Target, the cell shape-determining protein CcmA from a Gammaproteobacteria bacterium: MFDKFTDNTNGGAHTLVSRTTEVVGDIHFNGELIIEGRVIGKIYADDDSSAVIRVAEKGVVEGEISVPTAIINGLVQGDVRSGTHVELSAKAVVLGNVYYKTIEMVMGSELNGNLKHLGINQHEPNPSVEDKKFITDEEIAALATQTESSQKS

Starting minibinder: GPSRLRLRVRNVVLVDPRMREYLRQFLEQARDVIRQAEGKEVELDIYGDEDGDVNAELYVDGEMEMMIKLRKARQ

Computed backbone of the complex, before any changes:
């Protein structure tokens, strides 16, 4: 049975930019924002750490997204900054960098830019120059290579 | 001494070159976090699940600091 039960409610505001709508300018919102149309501008969540943006398959955002949770299944031309969670669904295309804390990427999605961890520079750590337990560039490359080869067996 | 890293890798299968590239980028970010986590215990877990999804999770003093999940497209 594939029937839906109730509306998708997160207990807050719901904003929809419908498929035939184009917004030129910046958007500030609370709760949930769904982009099915086109936004040319920057998108911010206002003082709502639980805010979510969803860019639907046919949705287009030309500009920066700065929202705690971003679920992308359409086109974003710009950076995505999400301090809680990012999902790049199978039809997502992001032309820019994604700043994340946790990220889920479905293969089929396209990121033409870099993944960057958000918020790592809060302290002035005092790393010992001589005591290296860090992963080196060579170790990172070896791990990626190792994961590639495991399927052959 | 400085930070202590525990690294575990298990059951990882990456056929898609973009999966490999995204994992590489995540691990570069993780290295930077590890360098900044001086004096703390750091765990980095990289594992595949039964669906063929690949997960990488970094914990600093038991708290998740960053995570990536790379999911295969479903038919």
């Amino acid at each position: 049975m594939f029937d839906k039960f109730t509306d998708n409610t997160n207990g807050g505001a719901h904003t929809l930019v419908s498929r035939t709508t184009e917004v030129v300018g910046d958007i500030h919102f609370n709760g949930e924002l769904i982009i099915e149309g086109r936004v040319i501008g920057k998108i911010y969540a206002d003082d709502d750490s639980s805010a979510v943006i969803r860019v639907a398959e046919k949705g287009v955002v030309e500009g920066e997204i700065s929202v705690p949770t971003a679920i992308i299944n359409g086109l974003v031309q710009g950076d995505v900054r999400s301090g809680t969670h990012v999902e790049l669904s199978a039809k997502a295309v992001v032309l820019g960098n994604v700043y994340y804390k946790t990220i889920e990427m479905v293969m089929g999605s396209e990121l033409n830019g870099n993944l960057k961890h958000l918020g790592i520079n809060q302290h002035e750590p005092n790393p010992s120059v001589e005591d290296k337990k860090f992963i080196t560039d060579e170790e990172i490359a070896a791990l990626a290579t190792q994961t590639e080869s495991s399927q052959k067996s | 001494g400085p930070s202590r890293l525990r690294l575990r890798v298990r059951n990882v299968v990456l056929v898609d070159p973009r999966m490999r590239e995204y994992l590489r980028q995540f691990l570069e970010q993780a290295r930077d976090v590890i360098r900044q986590a001086e004096g703390k215990e750091v765990e980095l877990d990289i594992y595949g699940d039964e669906d063929g999804d690949v997960n990488a999770e970094l914990y600093v003093d038991g708290e998740m600091e960053m995570m990536i999940k790379l999911r295969k497209a479903r038919q």

Below, residues numbered up to 75 are the binder's, and higher numbers are the target's. The binder's fourth strand pairs with the target backbone from Lys101 to Met107, while its helix lies against Tyr100, Met105, Met107, Leu111, Leu115 to His117, and the stretch from Phe134 to Leu143. All structures and binding effects here are computed predictions, not measurements. Each round mutates the reference, the best design so far.

Round 1. What happens with asparagine in place of Gln29 and alanine in place of Arg35?

Result: The variant scores above the start and becomes the reference. On the helix, the shorter Asn29 keeps glutamine's contacts with Lys116 and His117 and adds a hydrogen bond to Tyr100. That bond may help, though Ala35, which like Arg35 lacks a steady contact, could also contribute.

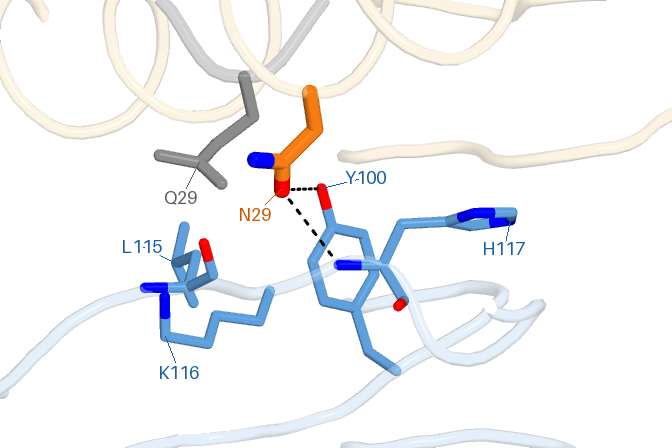
Asparagine (orange) in place of Gln29 (gray), with target Tyr100 and His117 (blue). Here and below, any dashes link polar atoms that lie close in one sampled model; the text follows the consensus of the predictions, so the two can differ.

Round 2. How does aspartate in place of Val15 fare with arginine in place of Gln36?

Result: It scores above the reference and replaces it. Loop position 15 stays off the target, and Arg36 only grazes Asn121, where glutamine rested. The binder shifts, bringing Arg24 against Ile140 and taking Leu5 off Ile135. These contacts do not clearly explain the gain.

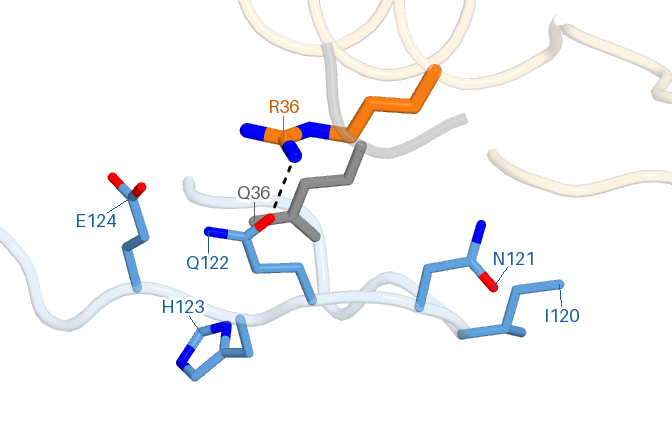
Arginine in place of Gln36, with target Ile120 and Asn121.

Round 3. What about tryptophan in place of Phe26 and aspartate in place of Asn29?

Result: The pair scores below the reference. Either ring meets Tyr100, but Asp29 loses the Tyr100 hydrogen bond and the Lys116 contact as the binder shifts. Aspartate's inability to donate a side-chain hydrogen bond may matter.

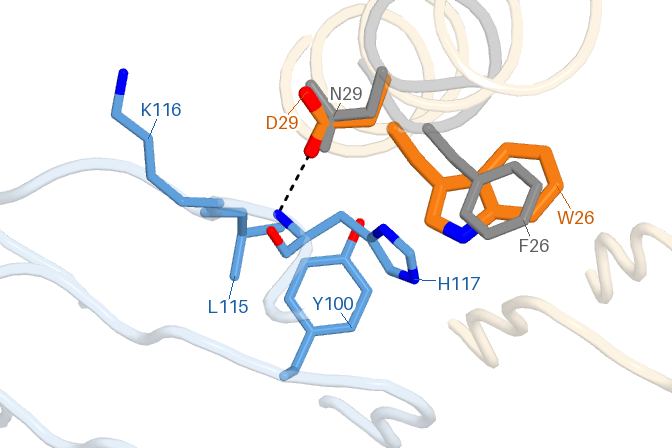
Tryptophan and aspartate in place of Phe26 and Asn29, with target Tyr100 and His117.

Round 4. What follows from glycine in place of Asp16 and arginine in place of Tyr22?

Result: This design scores far below the reference. Tyr22 lay among Met105, Met107, Leu111 and Leu115; arginine keeps only Met105 and Leu111. Positions 16 and 18 also leave Met107. A charge probably suits this greasy patch poorly, though glycine may also loosen its loop.

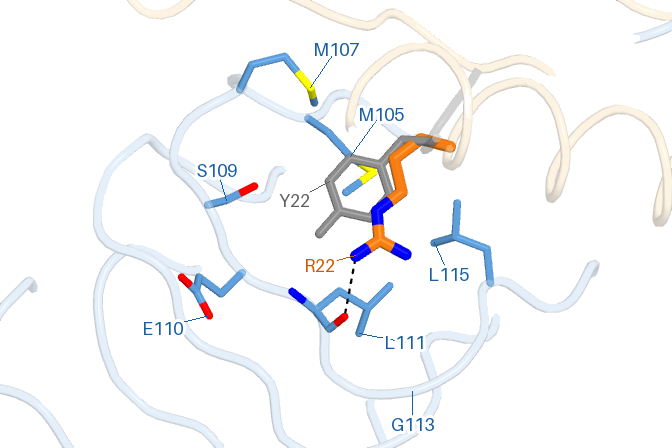
Arginine in place of Tyr22, with target Met105, Met107 and Leu111.

Round 5. What comes of tryptophan in place of Leu7, tyrosine in place of Arg24, histidine in place of Asn29 and glutamine in place of Arg36?

Result: Together they score far below the reference. The binder shifts, His29 loses Tyr100 and His117 while bonding to the Leu115 backbone, and Tyr24 gives up Ile135 and Ile140. Positions 7 and 36 remain marginal. The new rings may fit poorly.

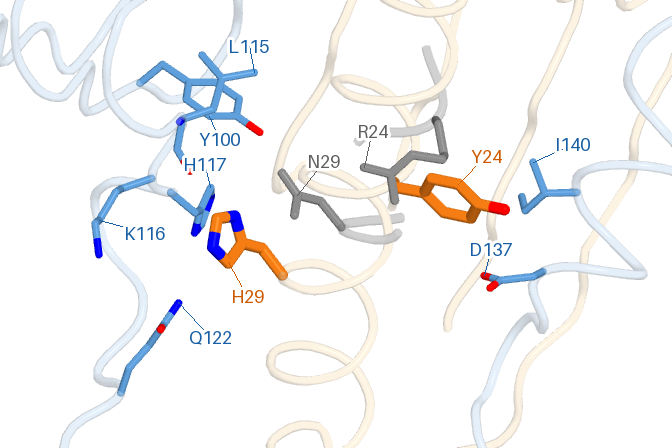
Tyrosine and histidine in place of Arg24 and Asn29, with target Tyr100, His117 and Ile140.

Round 6. How do serine in place of Arg18 and glutamate in place of Arg71 compare?

Result: They score below the reference. Strand pairing survives, but Arg71's salt bridge to Glu104 becomes a meeting of like charges, a plausible penalty. The small Ser18 also retains little contact with Met107.

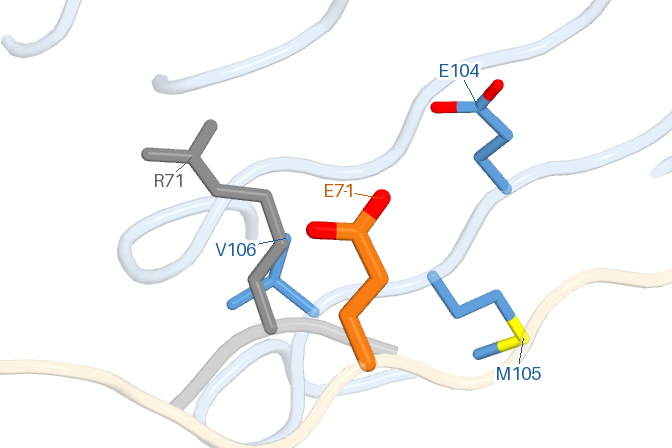
Glutamate in place of Arg71, with target Glu104 and Val106.

Round 7. What happens with lysine in place of Arg18, histidine in place of Gln25, methionine in place of Arg31 and tryptophan in place of Ala73?

Result: The combination scores below the reference. Loop residue Trp73 reaches Ala90, Val106 and Gly108, and Arg20 gains a salt bridge to Asp137. However, His25 lacks glutamine's hydrogen bond to the Leu115 backbone, and contacts at 18 and 31 fade, perhaps outweighing those gains.

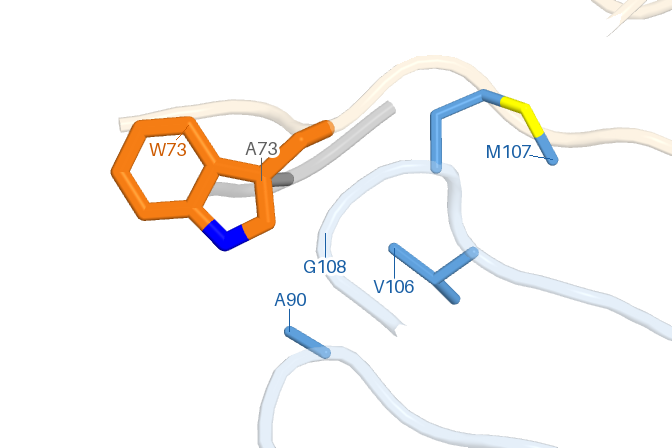
Tryptophan in place of Ala73, with target Ala90, Val106 and Gly108.

Round 8. What about glutamate in place of Arg24 and aspartate in place of Glu28?

Result: This scores about level, so the reference stays. Position 24 trades Ile135 and Ile140 for Ala144, and position 28 loses only faint contacts. A new salt bridge from Arg31 to Asp137 may compensate.

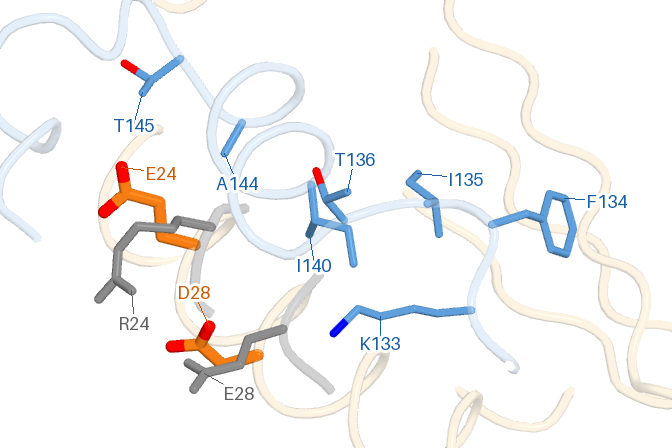
Glutamate and aspartate in place of Arg24 and Glu28, with target Ile135, Ile140 and Ala144.

Round 9. How does isoleucine in place of Leu7 fare with lysine in place of Arg18?

Result: The pair roughly ties with the reference, which stands. Ile7 sheds a glancing contact with Leu143, while Lys18 exchanges contact with Met107 for a hydrogen bond to the Ser109 backbone, apparently an even trade.

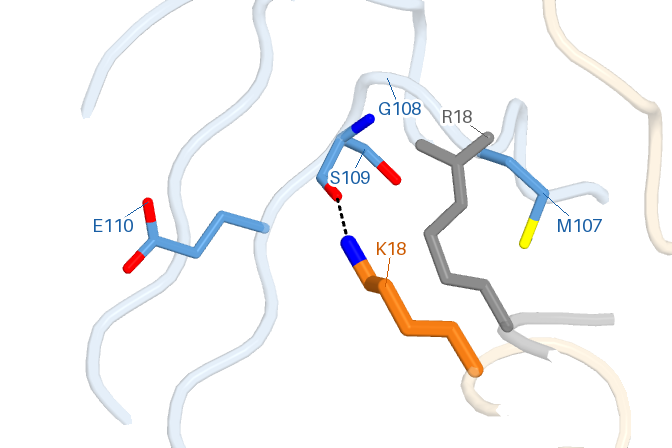
Lysine in place of Arg18, with target Met107 and Ser109.

Round 10. What follows from aspartate in place of Asn29 and isoleucine in place of Met66?

Result: The variant scores below the reference. Asp29 keeps asparagine's contacts this time, but the branched Ile66 no longer reaches Tyr100 from the pairing strand. Either the new charge or the lost contact could be responsible.

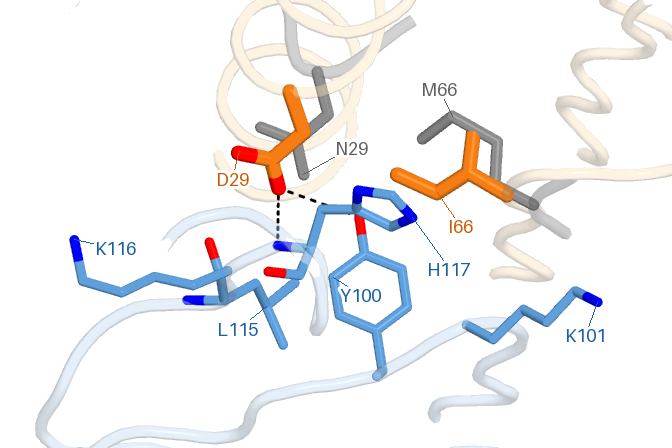
Aspartate and isoleucine in place of Asn29 and Met66, with target Tyr100 and His117.

Round 11. What comes of asparagine in place of Arg4, tryptophan in place of Phe26, valine in place of Ile34 and arginine in place of Lys72?

Result: This set scores above the reference and is carried forward. Val34 meets Phe134, where isoleucine had no steady contact, while contacts at 4, 26 and 72 are unchanged. The added nonpolar contact may help, but no mutation is isolated. Trp26 appears tolerated, casting suspicion on Asp29 in round 3.

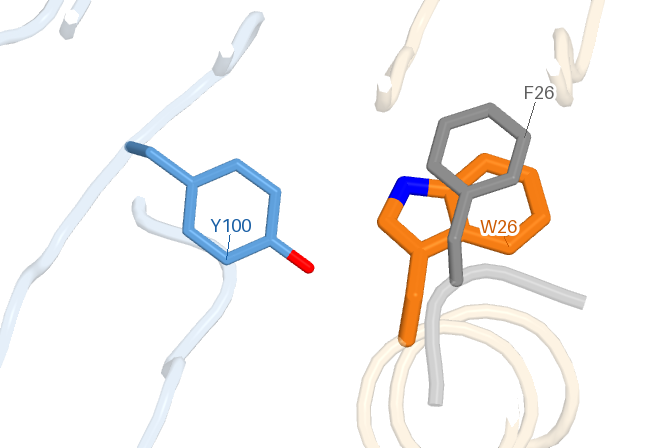
Tryptophan in place of Phe26, with target Tyr100.

Round 12. How do methionine in place of Leu27 and isoleucine in place of Leu70 compare?

Result: They score below the new reference. Met27 adds Phe134 to leucine's contacts, but Ile70 loses Met105, and Tyr22 leaves Met107 and Leu111. Reshaping strand position 70 may disturb this hydrophobic cluster.

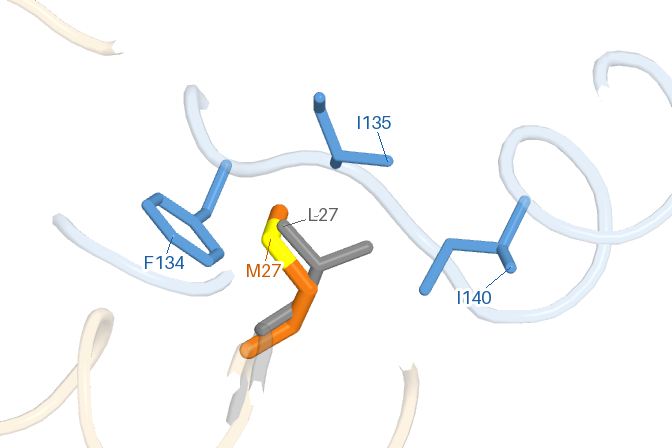
Methionine in place of Leu27, with target Phe134, Ile135 and Ile140.

Round 13. What about methionine in place of Leu70 and phenylalanine in place of Arg72?

Result: The design scores below the reference. Phe72 rests on Met107, which arginine only brushed, but Met70 loses Met105, and the helix leaves Ile120. As in round 12, leucine's shape seems to matter beyond its hydrophobicity.

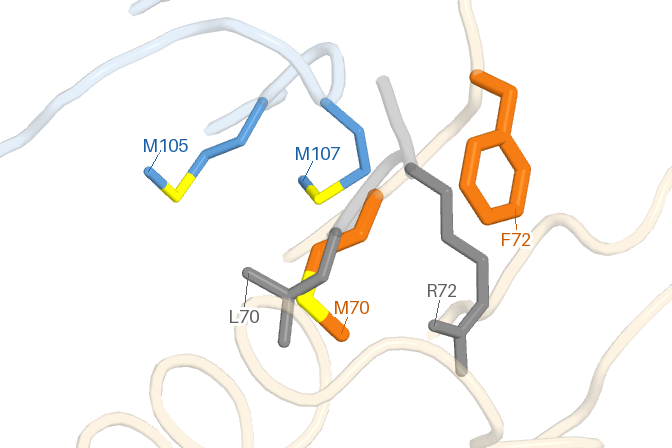
Methionine and phenylalanine in place of Leu70 and Arg72, with target Met105 and Met107.

Round 14. What happens with serine in place of Gln25, histidine in place of Glu65, tyrosine in place of Ile68 and valine in place of Arg71?

Result: It scores far below the reference, and its placement is too uncertain to assign contacts. Valine cannot form Arg71's salt bridge, serine may fall short of Leu115, and tyrosine may crowd Ile103, but these are conjectures.

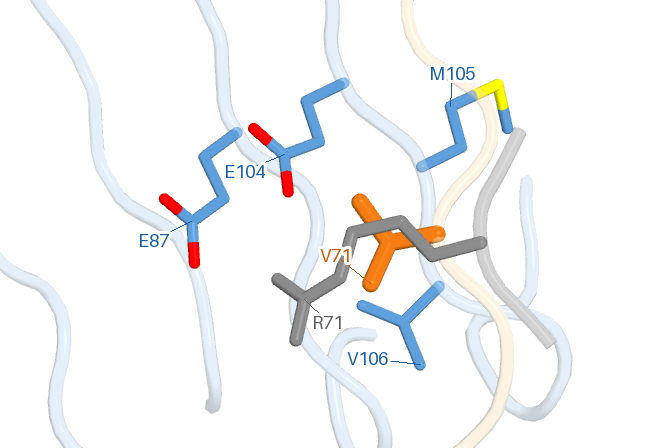
Valine in place of Arg71, overlaid on the reference's pose, with target Glu104 and Val106.

Round 15. What follows from tyrosine in place of Arg18, alanine in place of Arg36, tyrosine in place of Leu44 and phenylalanine in place of Lys69?

Result: These mutations score below the reference. Tyr18 adds hydrogen bonds to Ser109 and the Val106 backbone, and Phe69 preserves strand pairing. Yet the binder shifts, Ala36 loses Ile120, and positions 5, 34 and 44 all leave Phe134, a likely cost.

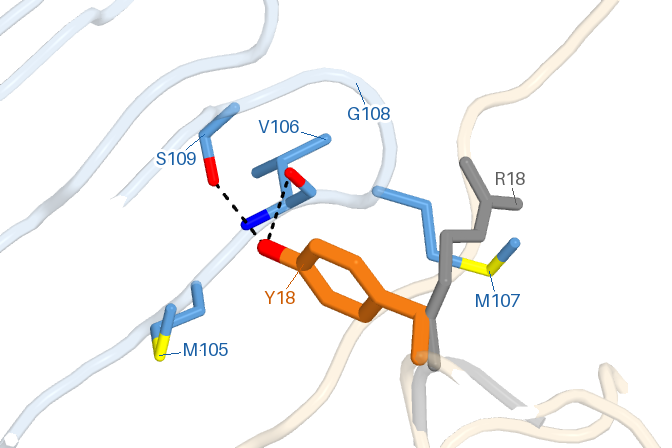
Tyrosine in place of Arg18, with target Val106, Met107 and Ser109.

Round 16. How does tryptophan in place of Val12 fare with phenylalanine in place of Leu44?

Result: The pair scores below the reference. Loop residue Trp12 extends from Leu143 to Ala144 and Gln146, and Phe44 keeps Phe134. Meanwhile Arg18, Tyr22 and Leu70 lose Met107, suggesting that added bulk unsettles the fit elsewhere.

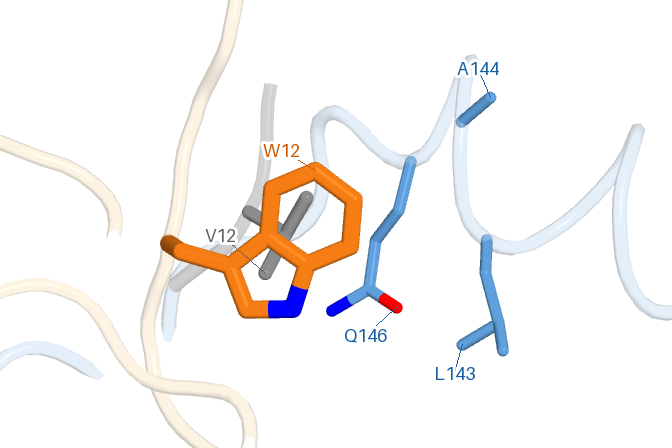
Tryptophan in place of Val12, with target Leu143, Ala144 and Gln146.

Round 17. What comes of threonine in place of Leu7, lysine in place of Arg18, phenylalanine in place of Trp26 and arginine in place of Ala35?

Result: The score is essentially unchanged, and the reference stays. Thr7 remains peripheral, Lys18 bonds to the Met107 and Ser109 backbone, and Arg35 gains Glu130. Phe26 still meets Tyr100, so either ring seems adequate.

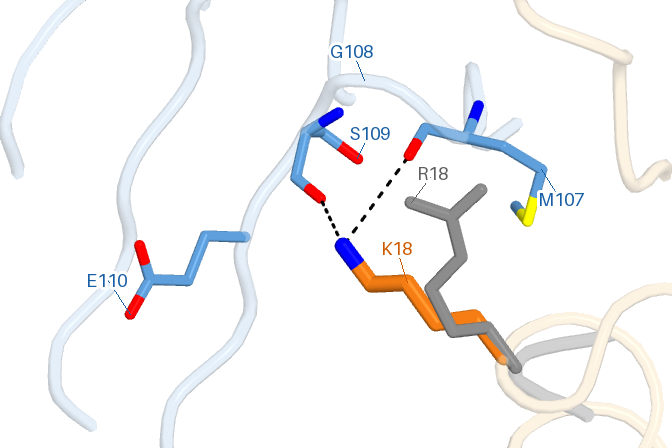
Lysine in place of Arg18, with target Met107 and Ser109.

Round 18. What about glutamine in place of Asn29 and alanine in place of Glu65?

Result: This variant scores below the reference. Ala65 keeps the backbone bond to His117. Gln29 retains asparagine's hydrogen bonds and also bonds to Leu115, but no longer lies against His117. The longer amide may fit less well, although removing glutamate could also matter.

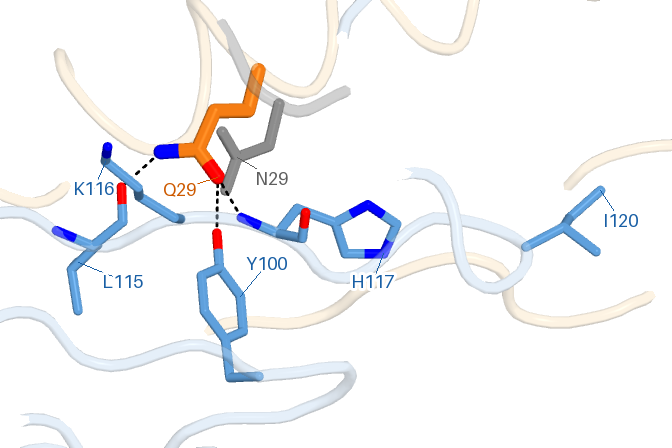
Glutamine in place of Asn29, with target Tyr100, Leu115 and His117.

Round 19. How do glutamine in place of Leu5 and alanine in place of Arg18 compare?

Result: They score on a par with the reference and are not kept. Gln5 still meets Phe134, while Ala18 gives up most contact with Met107. Arg18 thus seems dispensable, pointing toward Glu71 as the problem in round 6.

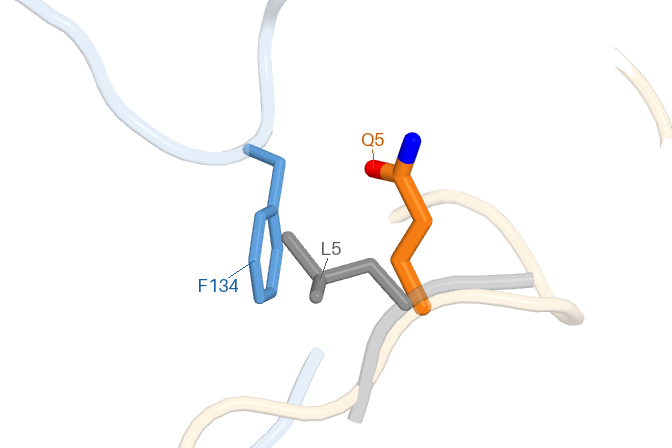
Glutamine in place of Leu5, with target Phe134.

The best design comes from round 11 and carries Asn4, Asp15, Trp26, Asn29, Val34, Ala35, Arg36 and Arg72. It scores far above the start, with a confidently predicted interface.

Its sequence: GPSNLRLRVRNVVLDDPRMREYLRQWLENARDVVARAEGKEVELDIYGDEDGDVNAELYVDGEMEMMIKLRRARQ

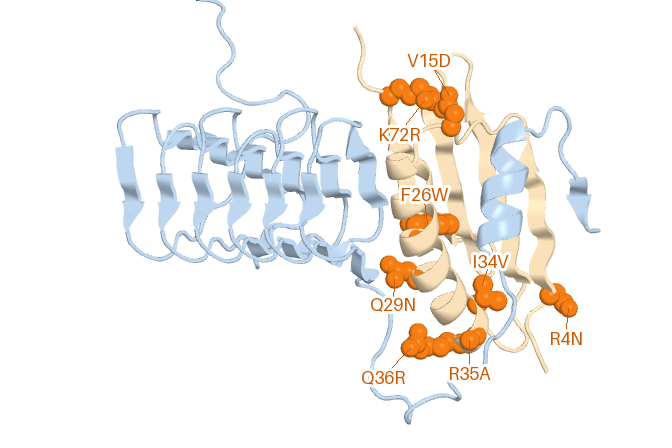
The final complex, with the target pale blue, the binder pale orange and mutated side chains as orange spheres.

The predictions favor a binder strand that pairs with target Lys101 to Met107 through positions 67, 69 and 71, with leucine at 70 against Met105 and arginine at 71 opposite Glu104. On the helix, they favor tyrosine at 22 in the methionine-rich patch, glutamine at 25 reaching the Leu115 backbone, an aromatic ring at 26 on Tyr100, and a short, neutral amide at 29 linking Tyr100 and His117. Nonpolar side chains at 27, 34 and 44 cover Phe134, Ile135 and Ile140, while position 18 appears permissive.

Because mutations came in groups, these preferences are inferences. They argue against a charge at 22, an acid at 29 or 71, and large rings that gain peripheral contacts at the expense of those around Met107 and Phe134.